# Side-chain requirements for an antibody against a death-on-curing family protein

A surface that mixes hydrophobic side chains with amides, charged groups and exposed backbone poses a chemical problem: a binder must cover the nonpolar patches while replacing the water it strips from their polar neighbours. Here that surface belongs to a death-on-curing family protein from Cyanobacteriota, and the binder is an antibody Fv. All structures, and all gains and losses in binding, are computed predictions that no experiment has checked.

Target sequence: MSIHWLSMRLVIAIHQEQISEHGGADGLRDKGLLESALIRPQNQYYYHKITNISSLASTYTFSIVKNHPFIDGNKRTGFISGVTFLMLNGSHFTASEVEVVHIIQTLASGRITEEELQQWFVKKSKQMNN

Starting Fv: VH: QVQLVQSGAEVKKPGSSVKVSCKASGYTIGASQNHWVRQAPGQGLEWMGEIWLRLGLTDYNQRFKGRVTITADESTSTAYMELSSLRSEDTAVYYCARVVYVGDKTSAIWGQGTLVTVSS VL: DIVMTQTPLSLSVTPGQPASISCRSSQSLLRNIEYYALHWYLQKPGQSPQLLIYESSNRASGVPDRFSGSGSGTDFTLKISRVEAEDVGVYYCMQDYDDSSTFGQGTKLEIK

Structure prediction before any mutation:
Amino acid sequence: MSIHWLSMRLVIAIHQEQISEHGGADGLRDKGLLESALIRPQNQYYYHKITNISSLASTYTFSIVKNHPFIDGNKRTGFISGVTFLMLNGSHFTASEVEVVHIIQTLASGRITEEELQQWFVKKSKQMNN
Amino acid sequence: QVQLVQSGAEVKKPGSSVKVSCKASGYTIGASQNHWVRQAPGQGLEWMGEIWLRLGLTDYNQRFKGRVTITADESTSTAYMELSSLRSEDTAVYYCARVVYVGDKTSAIWGQGTLVTVSS
Amino acid sequence: DIVMTQTPLSLSVTPGQPASISCRSSQSLLRNIEYYALHWYLQKPGQSPQLLIYESSNRASGVPDRFSGSGSGTDFTLKISRVEAEDVGVYYCMQDYDDSSTFGQGTKLEIK
Repeated sequence: MSIHWLSMRLVIAIHQEQISEHGGADGLRDKGLLESALIRPQNQYYYHKITNISSLASTYTFSIVKNHPFIDGNKRTGFISGVTFLMLNGSHFTASEVEVVHIIQTLASGRITEEELQQWFVKKSKQMNN
Repeated sequence: QVQLVQSGAEVKKPGSSVKVSCKASGYTIGASQNHWVRQAPGQGLEWMGEIWLRLGLTDYNQRFKGRVTITADESTSTAYMELSSLRSEDTAVYYCARVVYVGDKTSAIWGQGTLVTVSS
Repeated sequence: DIVMTQTPLSLSVTPGQPASISCRSSQSLLRNIEYYALHWYLQKPGQSPQLLIYESSNRASGVPDRFSGSGSGTDFTLKISRVEAEDVGVYYCMQDYDDSSTFGQGTKLEIK
């Protein structure tokens, strides 16, 4: 199985687009924290046998939001990175915009766990090209 | 150890309402999806709806839309299902369940069931 | 709603023999690559349902390896390689692909 992983350049581009659209301070606060966030889904796949694409996508979102590698836009960048990973691997995300905002804000405030976020990604993912 | 304990059997008249409770121990009621499923005598399982309180998600079977209300109270670790405008065909055993299909182990815990009898 | 159709609706099986139950959905249950929103439950006489198989092919904790699930798209199968007396009950497939879940009609398995 060939998985299309997110590159650092793609995630930085996603971040730049989110800042351009929604405002906030541009910039990478800590490159090491971004690198750590982006390698976690691959580590889960190769070393912990987590193969569900939706689960791996949630790890991108969780790790970026929690590691806070950017000055601003970590919530939006984290979410869009997870959805982009889904799309690159043949799935799309079906939750409404209102639901997304609520869940990501709740994640950022520490009121939902990584497992809860993972379950949500699984529930709201569907195969593309149906 | 995760357990779900439901309220006791009820006998109801047509047109009334019933509210079944489901108390959780060993986990936080809002931390996962809580489902409600019923089974009429001699019949199969019928999904009624679900709540995921922390995530603000509530979904209902369209066949019950408008008659079913599912709520939860995290402080008492209890979920509730209320069915209004009862009919004789609503006679069934009502189950609550915590179901998680993600990860490396089984997370499917069902309550013992609550018999609701609707008779005139 | 997604309609789930099970066949057969009842089985009578000699102990030690295999059994096979089919479940068909009215639309694809594929969430991503190899993960399907299709699950199997067993309800033993007088008991609440218990999970057997999740996501088409994964055995739940404590489920014997004589139970296996397979299938893709719209067609799914539960197999019991050697039926035992404790396997008696009603087997249900269930989908949670959309916001509204549905069960199949159930398949009653009896010994004989």

Numbering is sequential along each chain and follows no antibody scheme. Antibody residues are labelled heavy or light, and all others belong to the target.

In the starting model, heavy Trp52 lies against target Gln119 and Trp120, heavy Arg54 forms a salt bridge with Glu116, and light Arg31 hydrogen-bonds to the backbone of Val122, Lys123 and Ser125. Each variant is compared with the parent sequence, meaning the best design up to that point.

## 1. Light position 33

Mutating light isoleucine 33 to proline is predicted to improve binding, and the variant becomes the parent sequence. The isoleucine, in CDR-L1, rests against target Met1, whereas proline only grazes Ile53 and Gln127. Heavy Arg54 gains a hydrogen bond to the Arg111 backbone, but heavy Leu55 leaves Trp120 and light Tyr35 loses its bond to the Asn52 backbone. These exchanges do not clearly explain the gain; proline may help by restricting the loop's shape.

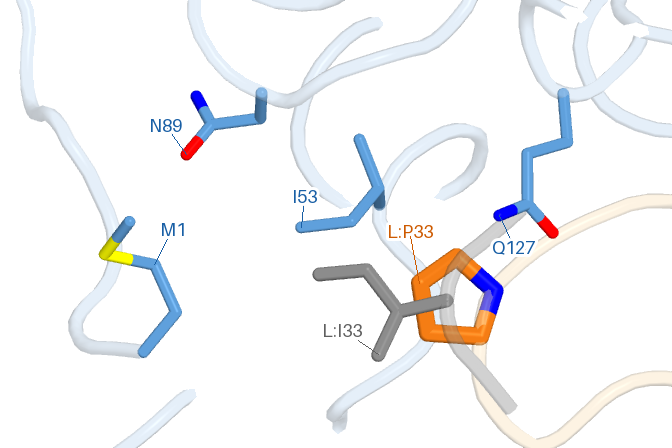
Light isoleucine 33 to proline near target Met1, Ile53, Asn89 and Gln127, with the old side chain gray, the new one orange and the target blue. Dashes in these pictures mark polar contacts in a single prediction; a bond that most other predictions lack is treated as absent in the text.

## 2. Heavy position 103 and light positions 33 and 35

The variant combining heavy glycine 103 to tyrosine, light proline 33 to arginine and light tyrosine 35 to lysine ranks better, and all three mutations are carried forward. Heavy Tyr103, in CDR-H3, reaches target Ile50, where glycine merely brushes Gln118. Light Arg33 lies along Met1 and Ile53 and hydrogen-bonds to Asn89 and the Ser2 backbone, its aliphatic stem and polar tip apparently suiting this mixed patch. Light residue 35 shifts from Val122 to Asn52. Heavy Tyr101 now meets Val122, and heavy Asp104 bonds to the Asn52 backbone. No single mutation can be credited from this comparison.

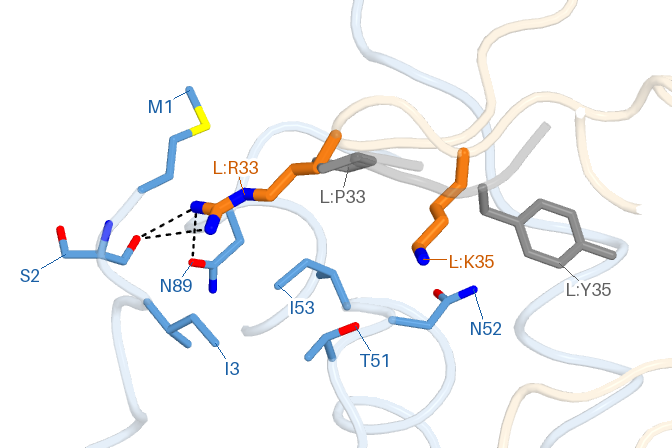
Light proline 33 to arginine and light tyrosine 35 to lysine, with target residues including Met1, Ser2, Asn52, Ile53 and Asn89.

## 3. Heavy position 99 and light positions 30 and 97

Together, heavy valine 99 to asparagine, light leucine 30 to glutamine and light tyrosine 97 to aspartate give a far poorer predicted binder. In the parent sequence, light Leu30 contacts target Gln127, light Tyr97 lies against Lys126, and heavy Val99 skims Gln119. The variant cannot be placed reliably, so its contacts are unknown. Each replacement is more polar, and lost nonpolar packing is a plausible shared cause.

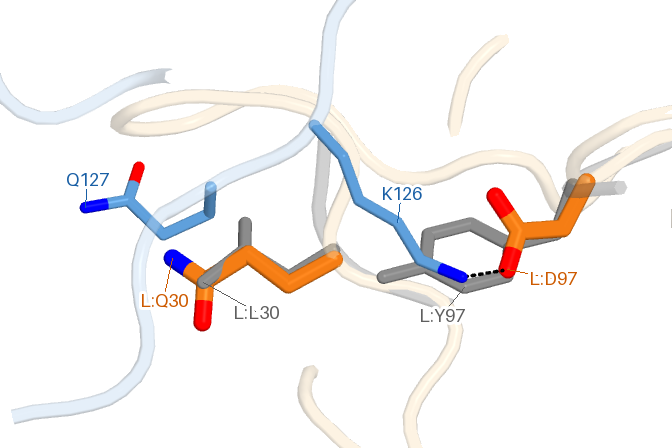
Light leucine 30 to glutamine and light tyrosine 97 to aspartate beside target Lys126 and Gln127.

## 4. Heavy position 104 and light positions 31 and 96

With heavy aspartate 104 to phenylalanine, light arginine 31 to asparagine and light aspartate 96 to asparagine, the Fv is predicted to bind far worse. Heavy Asp104 normally hydrogen-bonds to target Ser55 and the backbone of Thr51 and Asn52. Light Arg31 reaches the backbone around Lys123, a distance asparagine probably cannot span, while light Asp96 engages Lys123 through its own backbone. No dependable complex emerges, and the damage cannot be apportioned from this variant alone.

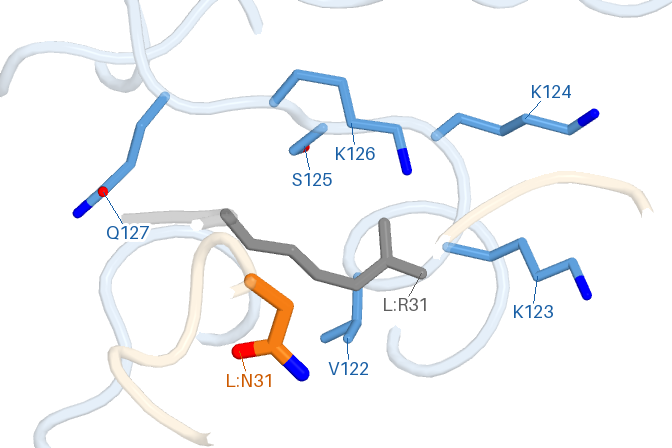
Light arginine 31 to asparagine beside the target segment from Val122 to Gln127.

## 5. Heavy position 107

Changing heavy serine 107 to threonine leaves predicted binding about the same, and the parent sequence stands. Neither residue at this CDR-H3 position keeps a contact with the target, so the added methyl group appears to have nothing to engage.

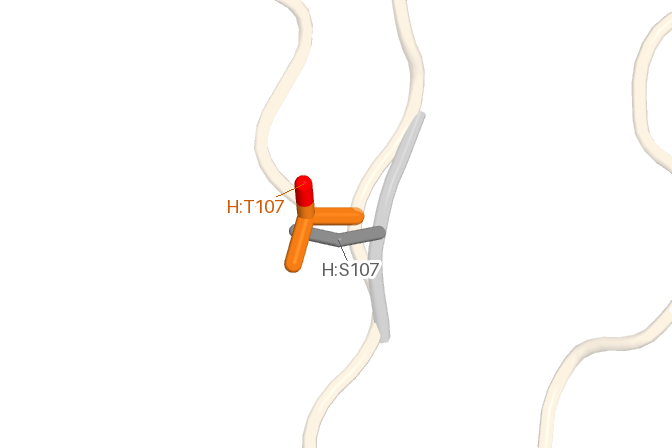
Heavy serine 107 to threonine, with no target residue near enough to draw.

## 6. Heavy position 104

On its own, heavy aspartate 104 to phenylalanine ranks far worse. The aspartate sits against target Ile50 and Asn52, accepting hydrogen bonds from Ser55 and the nearby backbone. A phenyl ring cannot replace those bonds and needs more room, which probably explains the loss, although the variant's binding geometry is uncertain. This mutation could by itself account for variant 4, without showing the other two there to be harmless.

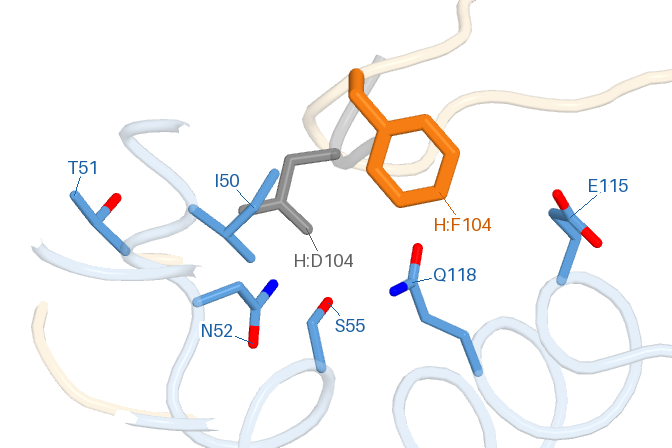
Heavy aspartate 104 to phenylalanine, laid onto the earlier design's pose, with target residues including Ile50, Thr51, Asn52 and Ser55.

## 7. Light positions 35 and 97

Pairing light lysine 35 to serine with light tyrosine 97 to glutamate is predicted to impair binding severely. The original side chains rest on target Asn52 and Lys126 respectively, and the variant yields no trustworthy arrangement. An acid might seem a natural partner for Lys126, yet both variants with one at light position 97 fare badly. The ring may matter, but accompanying mutations obscure its role.

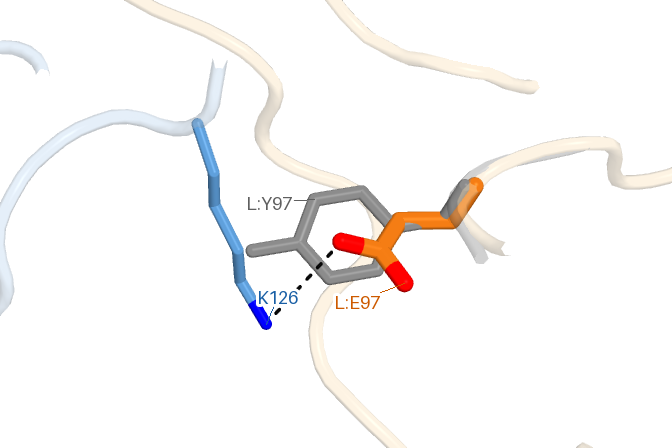
Light tyrosine 97 to glutamate beside target Lys126.

## 8. Heavy positions 30 and 55

Heavy glycine 30 to tyrosine with heavy leucine 55 to histidine makes a much poorer predicted binder. The tyrosine meets target Glu115, whereas glycine hardly reaches Glu116. Histidine keeps the leucine's contacts with His102, Ile103 and Ile112, but its polar ring may suit the isoleucines less well. Elsewhere, heavy Leu57 gains His102, while heavy Trp52, heavy Tyr101 and heavy Tyr103 lose packing against Lys123, Val122 and Ile50 respectively. Either mutation could be unsettling the heavy-chain loops.

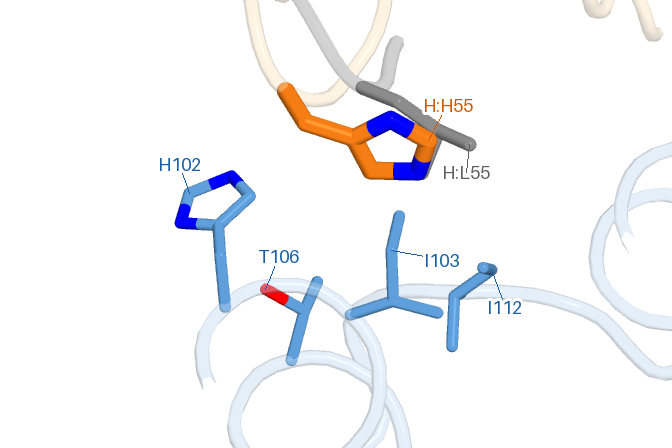
Heavy leucine 55 to histidine among target His102, Ile103, Thr106 and Ile112.

## 9. Light positions 33 and 35

The variant carrying light arginine 33 to isoleucine and light lysine 35 to glutamate ranks far worse. Isoleucine retains target Met1 but gives up Ile53 and the hydrogen bonds to Ser2 and Asn89. Glutamate makes new hydrogen bonds along Asn52, Ile53 and Ser54, while heavy Tyr101 loses Val122 and heavy Asp104 loses Ile50. The added bonds apparently fail to repay these losses, perhaps because stripping water from a carboxylate is costly.

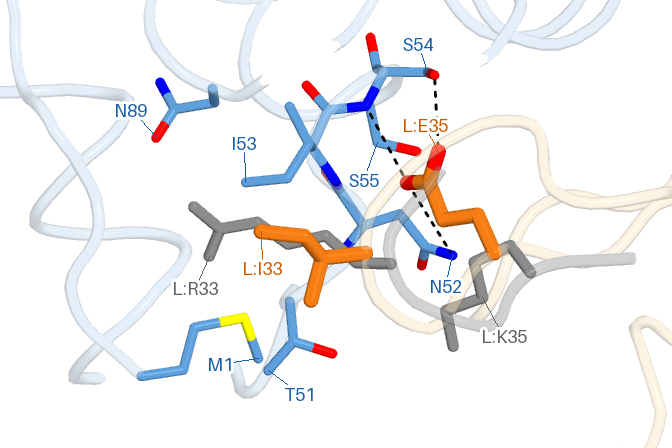
Light arginine 33 to isoleucine and light lysine 35 to glutamate, with target Met1, Thr51 through Ser55, and Asn89.

## 10. Heavy position 30

Heavy glycine 30 to lysine is predicted to bind about equally well and is not retained. Glycine at this CDR-H1 site brushes target Glu116, but lysine finds no lasting partner. It probably stays in solvent despite the nearby acid.

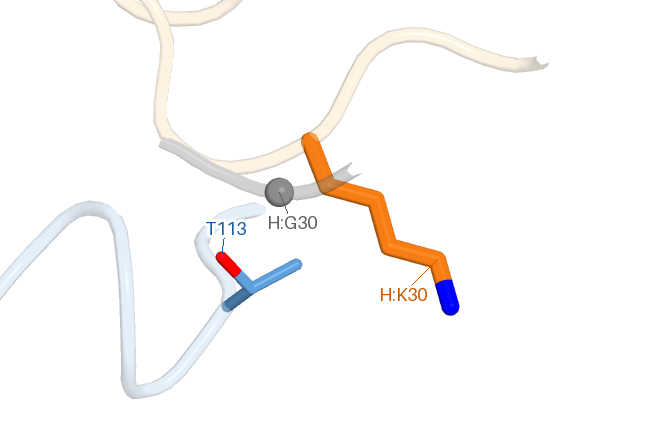
Heavy glycine 30 to lysine near target Thr113.

## 11. Heavy positions 31 and 33

Mutating heavy alanine 31 to glycine and heavy glutamine 33 to threonine gives a better predicted binder, which becomes the parent sequence. Alanine contacts target Glu115 and Glu116, and glutamine contacts Gln119, whereas their smaller replacements only graze this helix. The contacts therefore do not explain the improvement. A trimmer CDR-H1 may let neighbouring residues settle more comfortably, but neither mutation is tested alone.

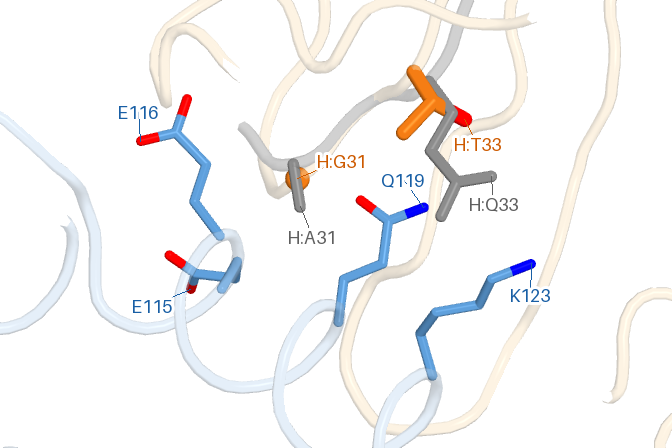
Heavy alanine 31 to glycine and heavy glutamine 33 to threonine, with target Glu115, Glu116, Gln119 and Lys123.

## 12. Heavy position 101

The mutation of heavy tyrosine 101 to threonine is predicted to impair binding. This CDR-H3 tyrosine spans target Gln118, Gln119 and Val122 and hydrogen-bonds to Ser55; threonine keeps only Gln119. Heavy Asp104 also loses its Ile50 contact and Asn52 backbone bond, and heavy Ser32 its bond to Gln119. Threonine preserves a hydroxyl but seems too short to bridge the two target helices.

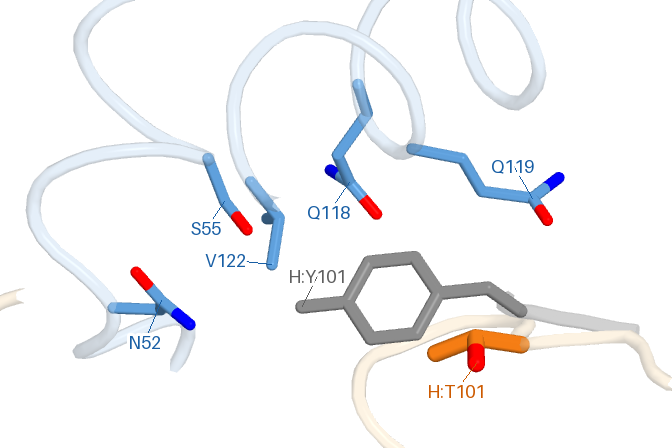
Heavy tyrosine 101 to threonine among target Asn52, Ser55, Gln118, Gln119 and Val122.

## 13. Heavy position 103

Heavy tyrosine 103 to asparagine ranks about level with the parent sequence, which keeps its tyrosine. Asparagine still touches target Ile50, although the backbone hydrogen bond to Gln118 disappears, and light Arg31 gains contact with Ser125. An aromatic ring thus appears dispensable here.

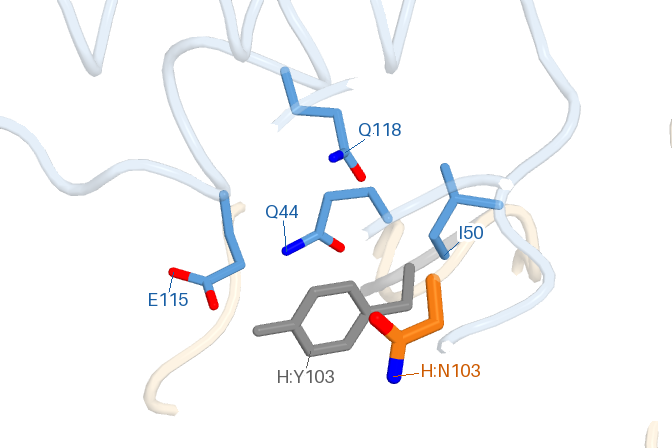
Heavy tyrosine 103 to asparagine near target Gln44, Ile50, Glu115 and Gln118.

## 14. Light position 35

After mutation of light lysine 35 to glycine, the Fv is predicted to bind much worse. Packing against target Asn52 vanishes, heavy Tyr101 loses Val122, and heavy Asp104 loses Ile50 and its Asn52 backbone bond. A salt bridge gained between heavy Glu50 and Lys123 does not compensate. The lysine may help seat CDR-H3, or glycine may leave CDR-L1 too flexible.

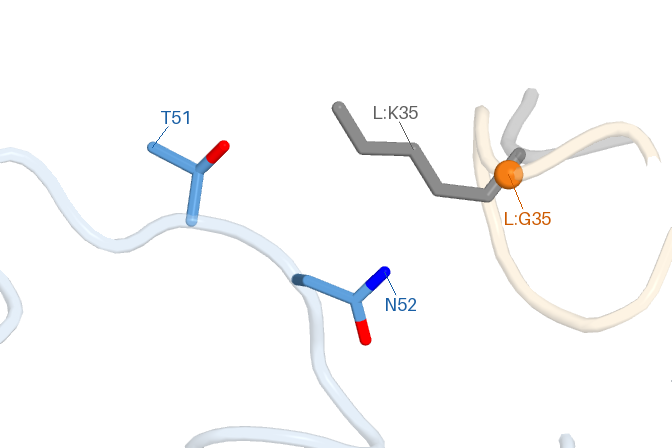
Light lysine 35 to glycine beside target Thr51 and Asn52.

## 15. Heavy position 52

Heavy tryptophan 52 to asparagine produces a poorer predicted binder. The CDR-H2 indole covers target Gln119, Trp120 and Lys123, whereas asparagine holds no persistent contact. Heavy Glu50 pairs with Lys123, but heavy Leu57 leaves Ile103 and heavy Tyr101 loses its Ser55 bond. This helix face seems to favor a broad ring over a small amide.

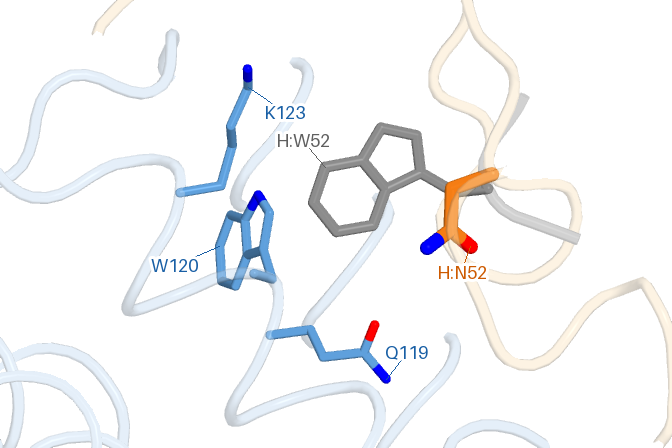
Heavy tryptophan 52 to asparagine beside target Gln119, Trp120 and Lys123.

## 16. Light position 101

Light serine 101 to glutamine makes little difference to predicted binding and is not carried forward. Both residues at this CDR-L3 position only skim target Lys123, so the longer side chain appears to add nothing useful.

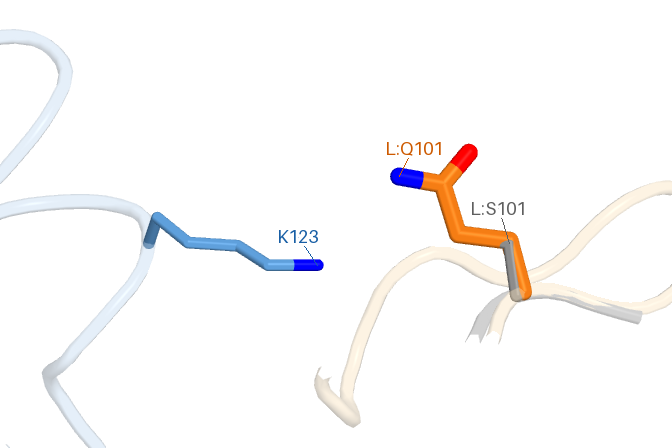
Light serine 101 to glutamine near target Lys123.

## 17. Light positions 31 and 33

Combining light arginine 31 to tyrosine with light arginine 33 to proline is predicted to impair binding greatly. Tyrosine keeps the contact with target Val122 and the backbone pairing with Gln127, but loses the hydrogen bonds to Ser91, Val122, Lys123 and Ser125. Proline rests against Ile53 and Gln127 without bonding to Ser2 or Asn89, and light Asn32 loses its hold on Asn52 and Ile53. Lost hydrogen bonding is a likely cause, though each mutation's share is unknown. Proline's earlier advantage over isoleucine implies none over arginine.

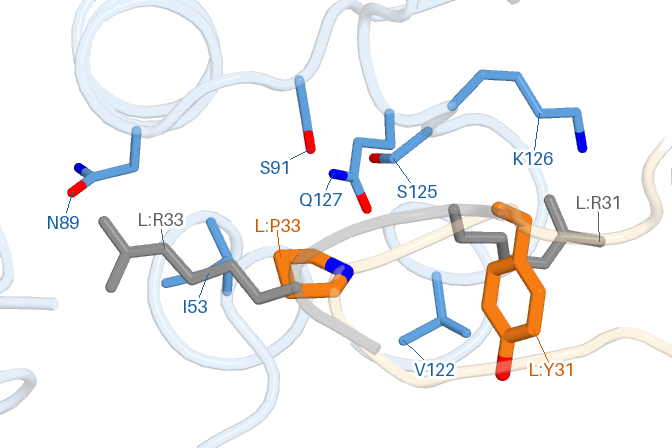
Light arginine 31 to tyrosine and light arginine 33 to proline, with target residues including Ile53, Asn89, Val122, Ser125 and Gln127.

## The resulting design and what the predictions favor

Variant 11 is the best design overall and is predicted to bind far better than the starting Fv. It differs by heavy Gly31, heavy Thr33, heavy Tyr103, light Arg33 and light Lys35, and its interface is modelled with confidence.

Final Fv: VH: QVQLVQSGAEVKKPGSSVKVSCKASGYTIGGSTNHWVRQAPGQGLEWMGEIWLRLGLTDYNQRFKGRVTITADESTSTAYMELSSLRSEDTAVYYCARVVYVYDKTSAIWGQGTLVTVSS VL: DIVMTQTPLSLSVTPGQPASISCRSSQSLLRNREKYALHWYLQKPGQSPQLLIYESSNRASGVPDRFSGSGSGTDFTLKISRVEAEDVGVYYCMQDYDDSSTFGQGTKLEIK

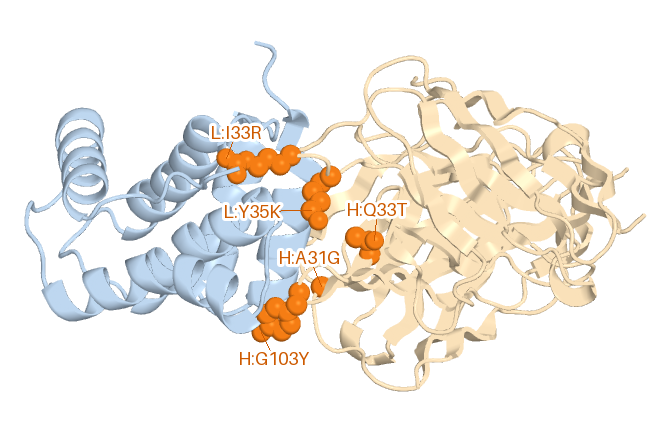
The whole final complex, with the target pale blue, the binder pale orange and side chains that differ from the start as orange spheres.

The clearest preferences come from single mutations. The predictions favor large aromatics, heavy Trp52 and heavy Tyr101, against the target helix around Gln119. Beside target Asn52, they favor a compact hydrogen-bond acceptor, heavy Asp104, and a long side chain, light Lys35.

Combined mutations suggest, less securely, keeping arginines at light 31 and 33 to reach target backbone, leucines at heavy 55 and light 30, tyrosine at light 97, and small residues at heavy 31 and 33. Salt bridges from heavy Arg54 to Glu116, light Asp98 to Lys126 and light Asp99 to Lys124 also appear in the model but are untested.

Heavy positions 30, 103 and 107 and light position 101 tolerate the single mutations tried. The predictions argue against shrinking the central aromatics, placing a bulky hydrophobe at heavy 104 or removing the side chain at light 35, and they caution against trading established packing for an extra charge or hydrogen bond.